Engineer: The target is thioredoxin from Gammaproteobacteria: MAFARDAVAVEPEAASIAASEGWLLLEFGAPWCGHCIAAQPALQALADGQALAHVKVEDGKGRPLGRAFRVTLWPTVVLLHDGQERARVVRPRDSDDLGPLLAALARG

The starting design is a 90-residue minibinder: GLSEEEIERQLDELARELRRVIPASIADAVVEHVRTALREDPDAVGYANQLVMEFLHEHAGGAFSPEVVARVDRIAEQFQRELMELEARQ

Predicted structure:
Amino acid sequence: MAFARDAVAVEPEAASIAASEGWLLLEFGAPWCGHCIAAQPALQALADGQALAHVKVEDGKGRPLGRAFRVTLWPTVVLLHDGQERARVVRPRDSDDLGPLLAALARG
Amino acid sequence: GLSEEEIERQLDELARELRRVIPASIADAVVEHVRTALREDPDAVGYANQLVMEFLHEHAGGAFSPEVVARVDRIAEQFQRELMELEARQ
């Protein structure tokens, strides 16, 4: 399981994210957001190409996980390993903008 | 934090910029929504763009072309950036 088409129905608790094992691609946004829509092809290629677990979370008013990760613009995509943030990108337009995530994956 | 004077000045600018792109009644409703959120939640400075875009989506959903929506997004992003910069000087 890699690229997630839909946001999770129930927002994960921050503690659950902190306890996750392995690599996790955590995406914050909204399905109607133009920048989020534009980012999906590159995110799909990354997630499927690296066989990454991918969790898509809707963000907005009353949603504490985005606040916990200090999300300010959509989409914000965070790469975690064993619950620890290793890199993030904001409003990626294409695969070239995902370089920081690829670099973190290469370091292990 | 930000003074009320700085916030109101930035909200006035937001209103002016939005009115150039969308009907005044909608622009003013967006601005009032943002004002209320900033009054109630000190963290709202950090997601002001999201407040604008979510409100527009919920109250005018699909009424505007993608080009107009993109213009509103750029205005809201600049507004958020300016608020965050002003707050950082405190």
């Amino acid at each position: 399981m890699a690229f997630a088409r839909d946001a999770v129905a129930v927002e994960p608790e921050a503690a659950s994210i902190a306890a996750s094992e392995g690599w996790l691609l955590l995406e914050f946004g909204a399905p109607w957001c133009g920048h989020c829509i534009a980012a999906q092809p590159a995110l799909q290629a990354l997630a499927d190409g690296q066989a990454l677990a991918h969790v898509k979370v809707e963000d907005g008013k009353g949603r504490p996980l985005g606040r916990a990760f200090r999300v300010t613009l959509w989409p914000t995509v965070v790469l975690l390993h064993d619950g620890q943030e290793r890199a993030r990108v904001v409003r990626p337009r294409d695969s070239d903008d995902l370089g920081p995530l690829l670099a973190a994956l290469a370091r292990g | 934090g930000l003074s009320e004077e700085e916030i109101e000045r930035q909200l006035d600018e937001l209103a002016r910029e939005l009115r150039r792109v969308i009907p005044a009644s909608i622009a003013d409703a967006v601005v009032e929504h943002v004002r209320t959120a900033l009054r109630e939640d000190p963290d709202a400075v950090g997601y002001a763009n999201q407040l604008v875009m979510e409100f527009l989506h919920e109250h005018a959903g699909g009424a505007f072309s993608p080009e107009v929506v993109a213009r509103v997004d750029r205005i809201a992003e600049q507004f958020q950036r300016e608020l965050m910069e002003l707050e950082a000087r405190q």

How does it sit?

Analyst: All structures here are predicted, and every verdict on binding is computed from them rather than measured. On binder helix 3, Y47 lies against target R67, N49 against target L73, and M53, E54 and H57 around target W32. Binder Q50 rests on target W74 and hydrogen-bonds to it and the T72 backbone. On helix 4, D73 and E77 form salt bridges with target R91, E77 also touches target L73, and Q80 hydrogen-bonds to the target's T72 backbone.

Engineer: With that binder as the reference, what does Q50→D do?

Analyst: It comes out far behind in the prediction, with no reliable placement on the target. Aspartate is shorter and charged, so it probably cannot replace glutamine against target T72 and W74.

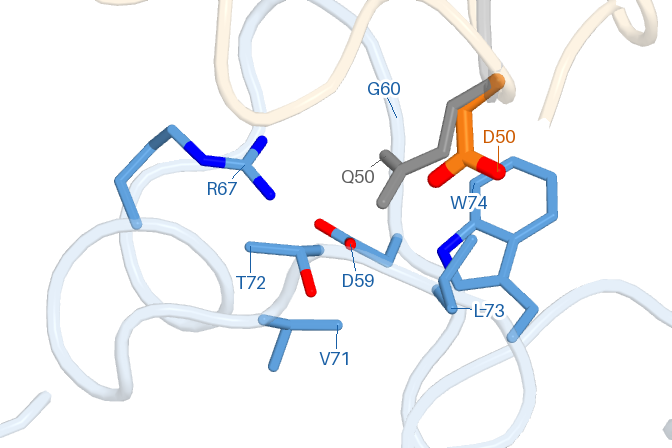
Q50→D is overlaid on the earlier pose, with the old side chain gray, the new one orange and target residues, including T72 and W74, blue. Only one of the repeated predictions is pictured each time, with dashes for its possible hydrogen bonds; the description keeps to bonds found in a majority of the models.

Engineer: And N49→D next door?

Analyst: Predicted binding is far worse, and again no dependable pose emerges. The size hardly changes, suggesting that a negative charge is costly beside the target's hydrophobic L73.

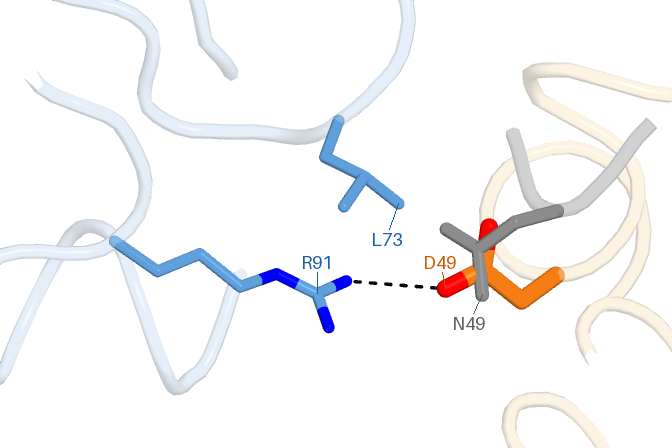
N49→D is shown with target L73 and R91.

Engineer: What about G46→A in helix 3?

Analyst: This design comes out ahead in the prediction and becomes the reference. Glycine only grazes target V71 and T72, whereas alanine meets R67. Nearby, binder D43 gains target R67, Y47 moves from target R67 to G60, and N49 leaves target L73 to take over Q50's bond to the T72 backbone. Either the repacking or a steadier helix could help.

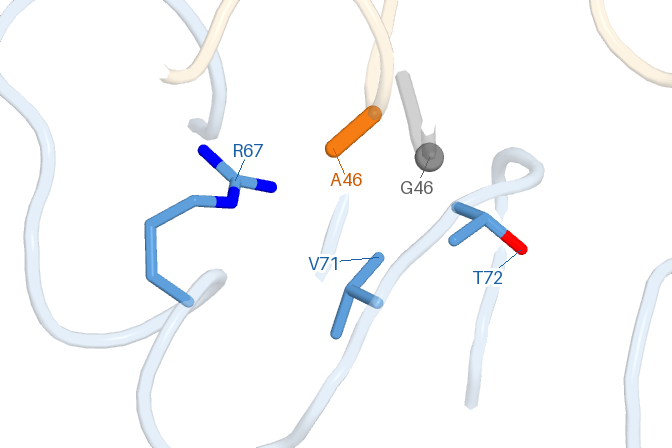
G46→A appears beside target R67, V71 and T72.

Engineer: How does Q50→I/G61→P fare?

Analyst: It is predicted to bind better, and both mutations carry forward. Isoleucine keeps the contact with target W74, offering the ring a nonpolar partner. Binder position 61, in a loop, has no lasting contact before or after. The pose shifts: binder Y47 replaces D43 and A46 on target R67, and binder E40 loses a salt bridge to target K61. That lysine gains packing from binder L51 and a backbone hydrogen bond from E54. This design alone cannot divide the credit between the mutations.

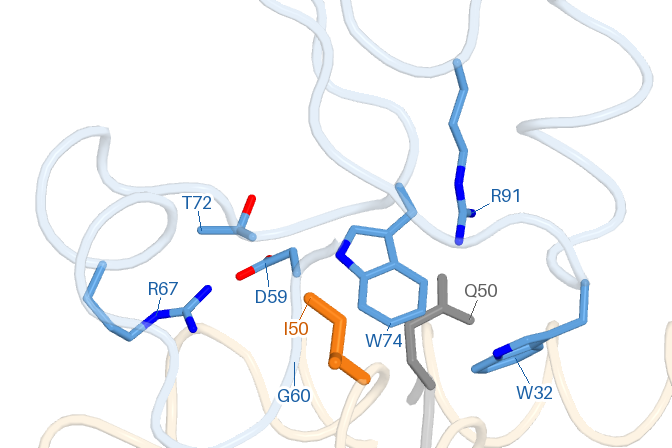
Q50→I is shown with target residues including T72 and W74.

Engineer: What happens with M53→H in helix 3?

Analyst: It falls behind in the prediction. Both side chains touch target W32, so the contacts leave this unexplained. Flexible, nonpolar methionine may fit the ring more closely.

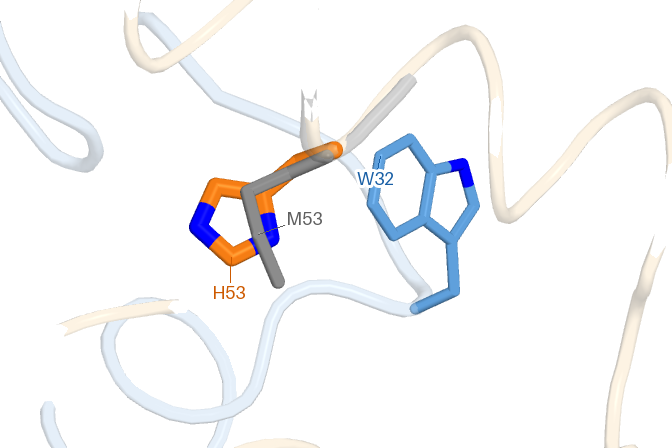
M53→H is drawn beside target W32.

Engineer: And N49→Q?

Analyst: Predicted binding is better, making this the reference. Asparagine's bond to the target T72 backbone gives way to glutamine lying against L73. Binder I50 gains target T72, while binder D73 loses a hydrogen bond to target H35. The extra methylene plausibly suits the leucine.

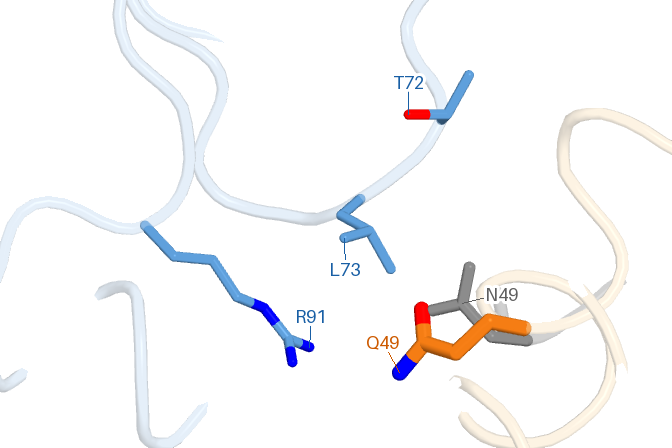
N49→Q appears with target T72, L73 and R91.

Engineer: Over in helix 2, what does H33→D do?

Analyst: The prediction is about level, so H33 stays. Packing against target K61 becomes a salt bridge, whose benefit may be offset by the lost packing and the cost of shedding water.

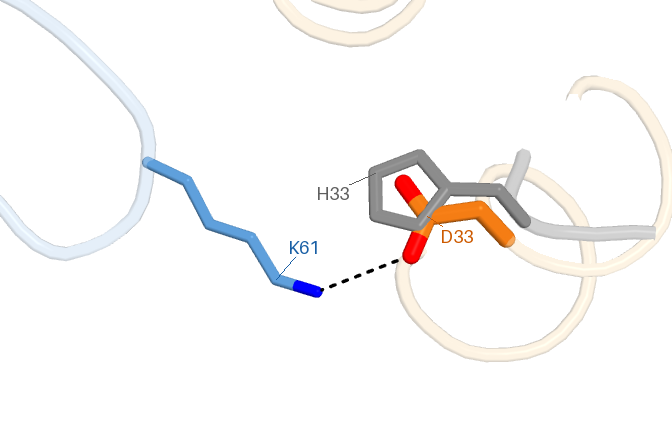
H33→D is shown beside target K61.

Engineer: How about Q49→Y?

Analyst: That design is predicted to bind worse. Tyrosine keeps target L73, adds W74 and hydrogen-bonds to R91. Binder I50 moves from target T72 to G60, and binder H57 and D73 gain hydrogen bonds to target W32 and H35, respectively. The added contacts don't explain the loss, though the bulky ring may unseat I50.

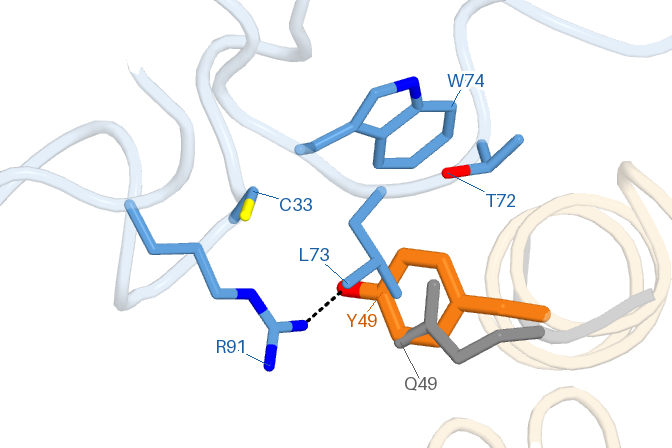
Q49→Y is drawn near target L73, W74 and R91.

Engineer: And the pair Q49→Y/A63→R?

Analyst: It also comes out behind the reference in the prediction. Tyrosine now lies against target R91 too, and binder I50 again trades target T72 for G60. Binder loop position 63 makes no consistent contact as either residue. Q49 and A63 stay.

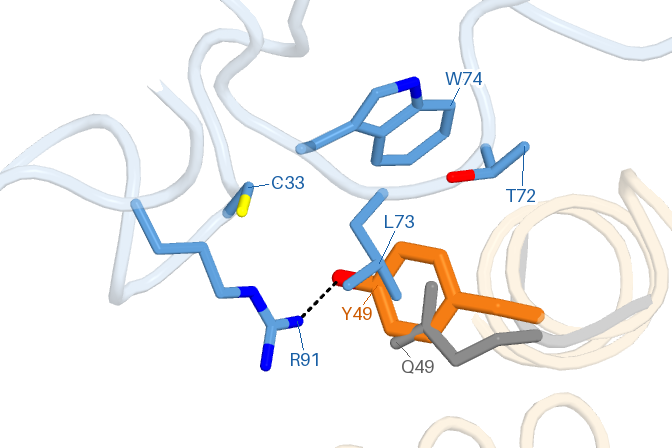
Q49→Y from the paired design appears near target L73, W74 and R91.

Engineer: What does A37→D in helix 2 give?

Analyst: Far worse predicted binding. Alanine has no regular partner, while aspartate forms a salt bridge with target K61, and binder Y47 and F64 gain target T72 and W32. However, helix 4 loses E77's contacts with target L73 and R91, and Q80's bond to target T72. The new attraction may draw the binder away from more valuable contacts.

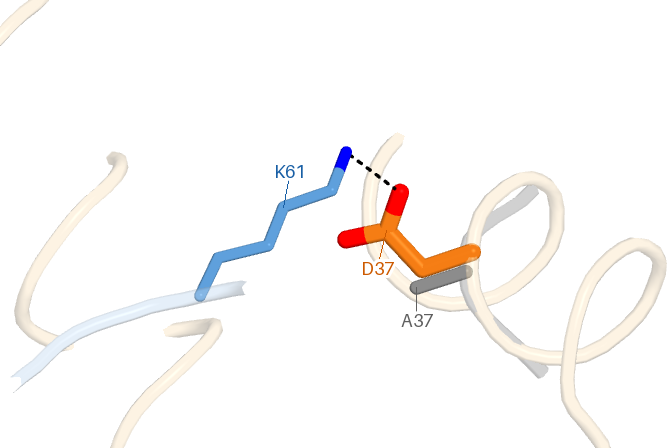
A37→D is shown with target K61.

Engineer: Back in helix 3, what about E54→H?

Analyst: The prediction puts it far behind. Glutamate touches target W32 and G60 and hydrogen-bonds to the K61 backbone, while histidine touches only W74. The ring probably cannot reproduce the carboxylate's reach and bonding geometry.

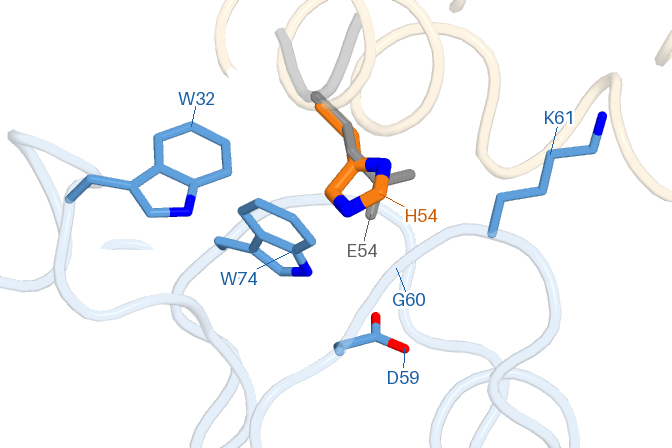
E54→H appears among target W32, G60, K61 and W74.

Engineer: What if I50→Q restores the original residue?

Analyst: It is predicted to bind far worse. Isoleucine's seat on target T72 and W74 gives way to no trustworthy pose. Binder P61 is still present, so isoleucine itself matters here. Glutamine is accommodated in the starting design, which suggests that the shifted interface depends more on nonpolar packing.

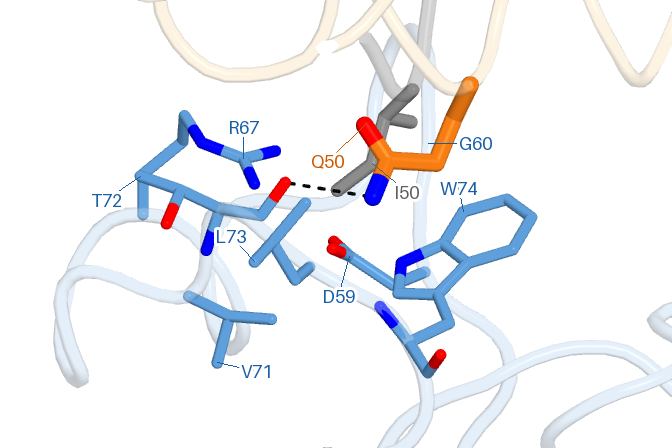
I50→Q is drawn with target residues including T72 and W74.

Engineer: And H57→Y, further along helix 3?

Analyst: This one lands far behind in the prediction. Either ring contacts target W32, so the contacts offer no explanation. Tyrosine may be too long to sit well there.

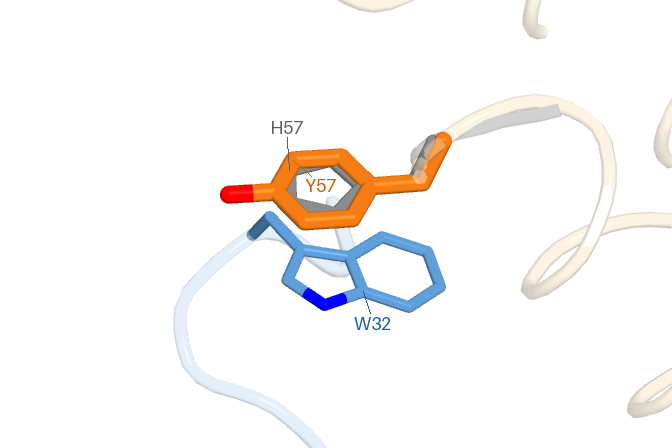
H57→Y is shown beside target W32.

Engineer: How does E54→S compare?

Analyst: Predicted binding is worse. Serine retains target W32 but loses G60 and the K61 backbone bond, presumably for lack of reach. Histidine loses those too, supporting their importance.

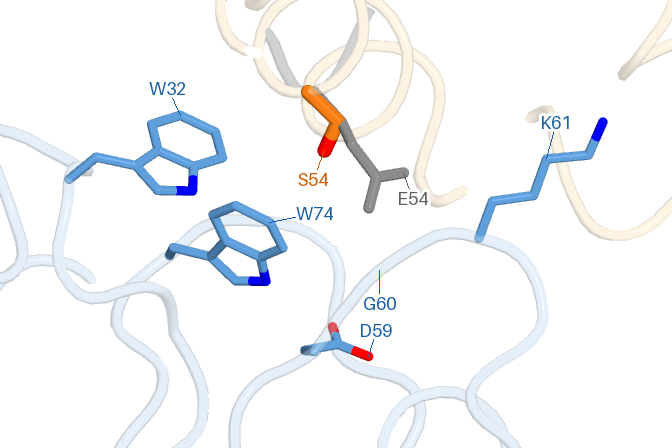
E54→S appears near target W32, G60 and K61.

Engineer: What about D73→Q in helix 4?

Analyst: It comes out far behind in the prediction. The salt bridge to target R91 dwindles to a glancing contact. Binder I50 loses target T72 and E77 loses target L73, although Q49 gains a bond to the target's T72 backbone. The negative charge likely helps anchor this helix.

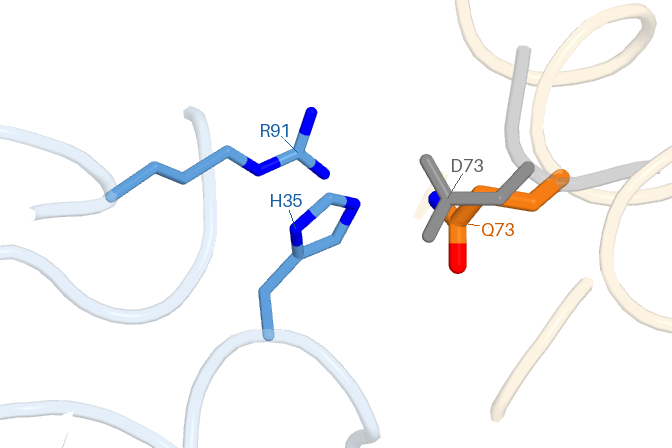
D73→Q is drawn with target H35 and R91.

Engineer: And the reversal A46→G?

Analyst: Predicted binding is essentially unchanged, and A46 stays. Both residues merely brush target V71 and T72. Alanine's earlier advantage may depend on the target R67 contact, which this pose lacks.

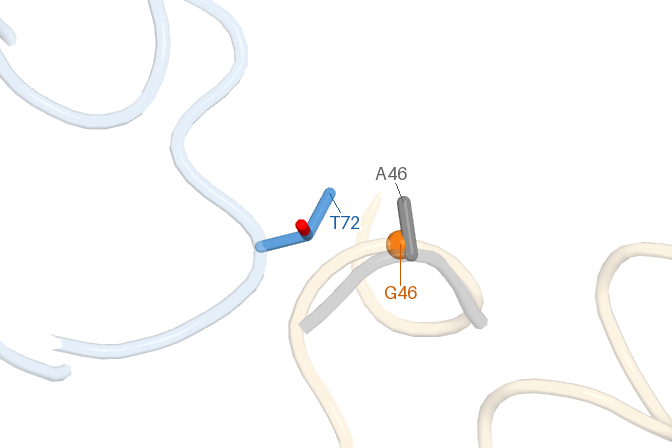
A46→G is shown beside target T72.

Engineer: What does L51→Y do in helix 3?

Analyst: It is predicted to bind worse. Both residues lie against target K61, and binder Y47 gains target V71 and T72, so no lost contact accounts for it. The smaller leucine may fit the lysine's carbon chain better.

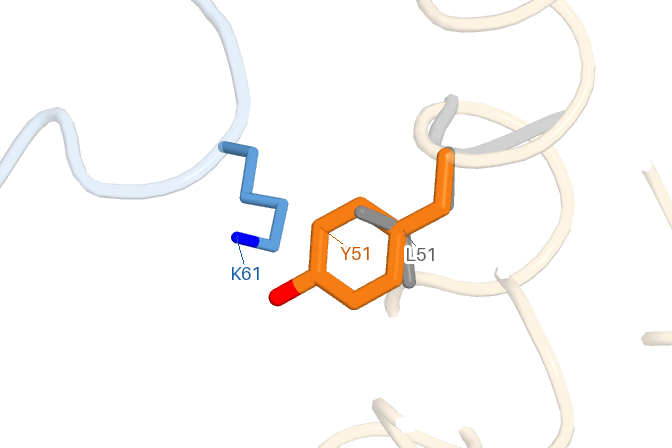
L51→Y appears beside target K61.

Engineer: Which design is best overall?

Analyst: The one carrying G46→A/N49→Q/Q50→I/G61→P, which is predicted to bind far better than the start and has a confidently modelled interface. Its sequence is: GLSEEEIERQLDELARELRRVIPASIADAVVEHVRTALREDPDAVAYAQILVMEFLHEHAPGAFSPEVVARVDRIAEQFQRELMELEARQ

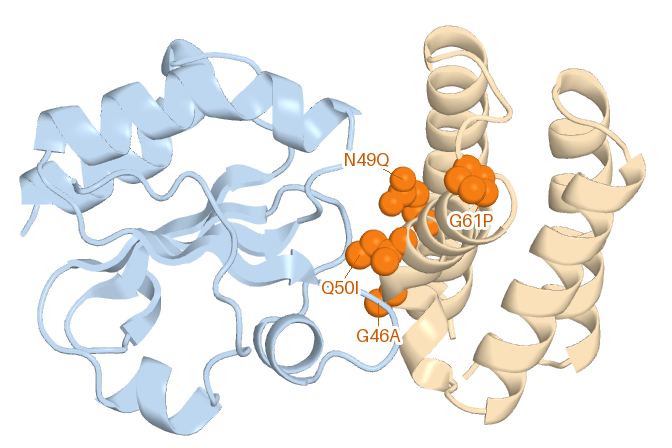
The final complex shows the target in pale blue and the binder in pale orange, with side chains that differ from the start as orange spheres.

Engineer: What does this target want from a binder?

Analyst: On helix 3, the predictions favor nonpolar isoleucine at 50 against target T72 and W74, neutral glutamine at 49 against target L73, and leucine at 51 against target K61. Around target W32 they favor methionine at 53, histidine at 57 and glutamate at 54, which also reaches the target's K61 backbone. On helix 4, they favor aspartate at 73 facing target R91, probably supported by binder E77 and Q80, though neither is mutated here.

Binder position 33 tolerates aspartate, and 46 tolerates glycine in the final pose. The predictions disfavor aspartate at 37, 49 or 50, tyrosine at 49, 51 or 57, histidine at 53, and removing the acids at 54 or 73. They tend to favor preserving the fit of both helices over simply adding contacts.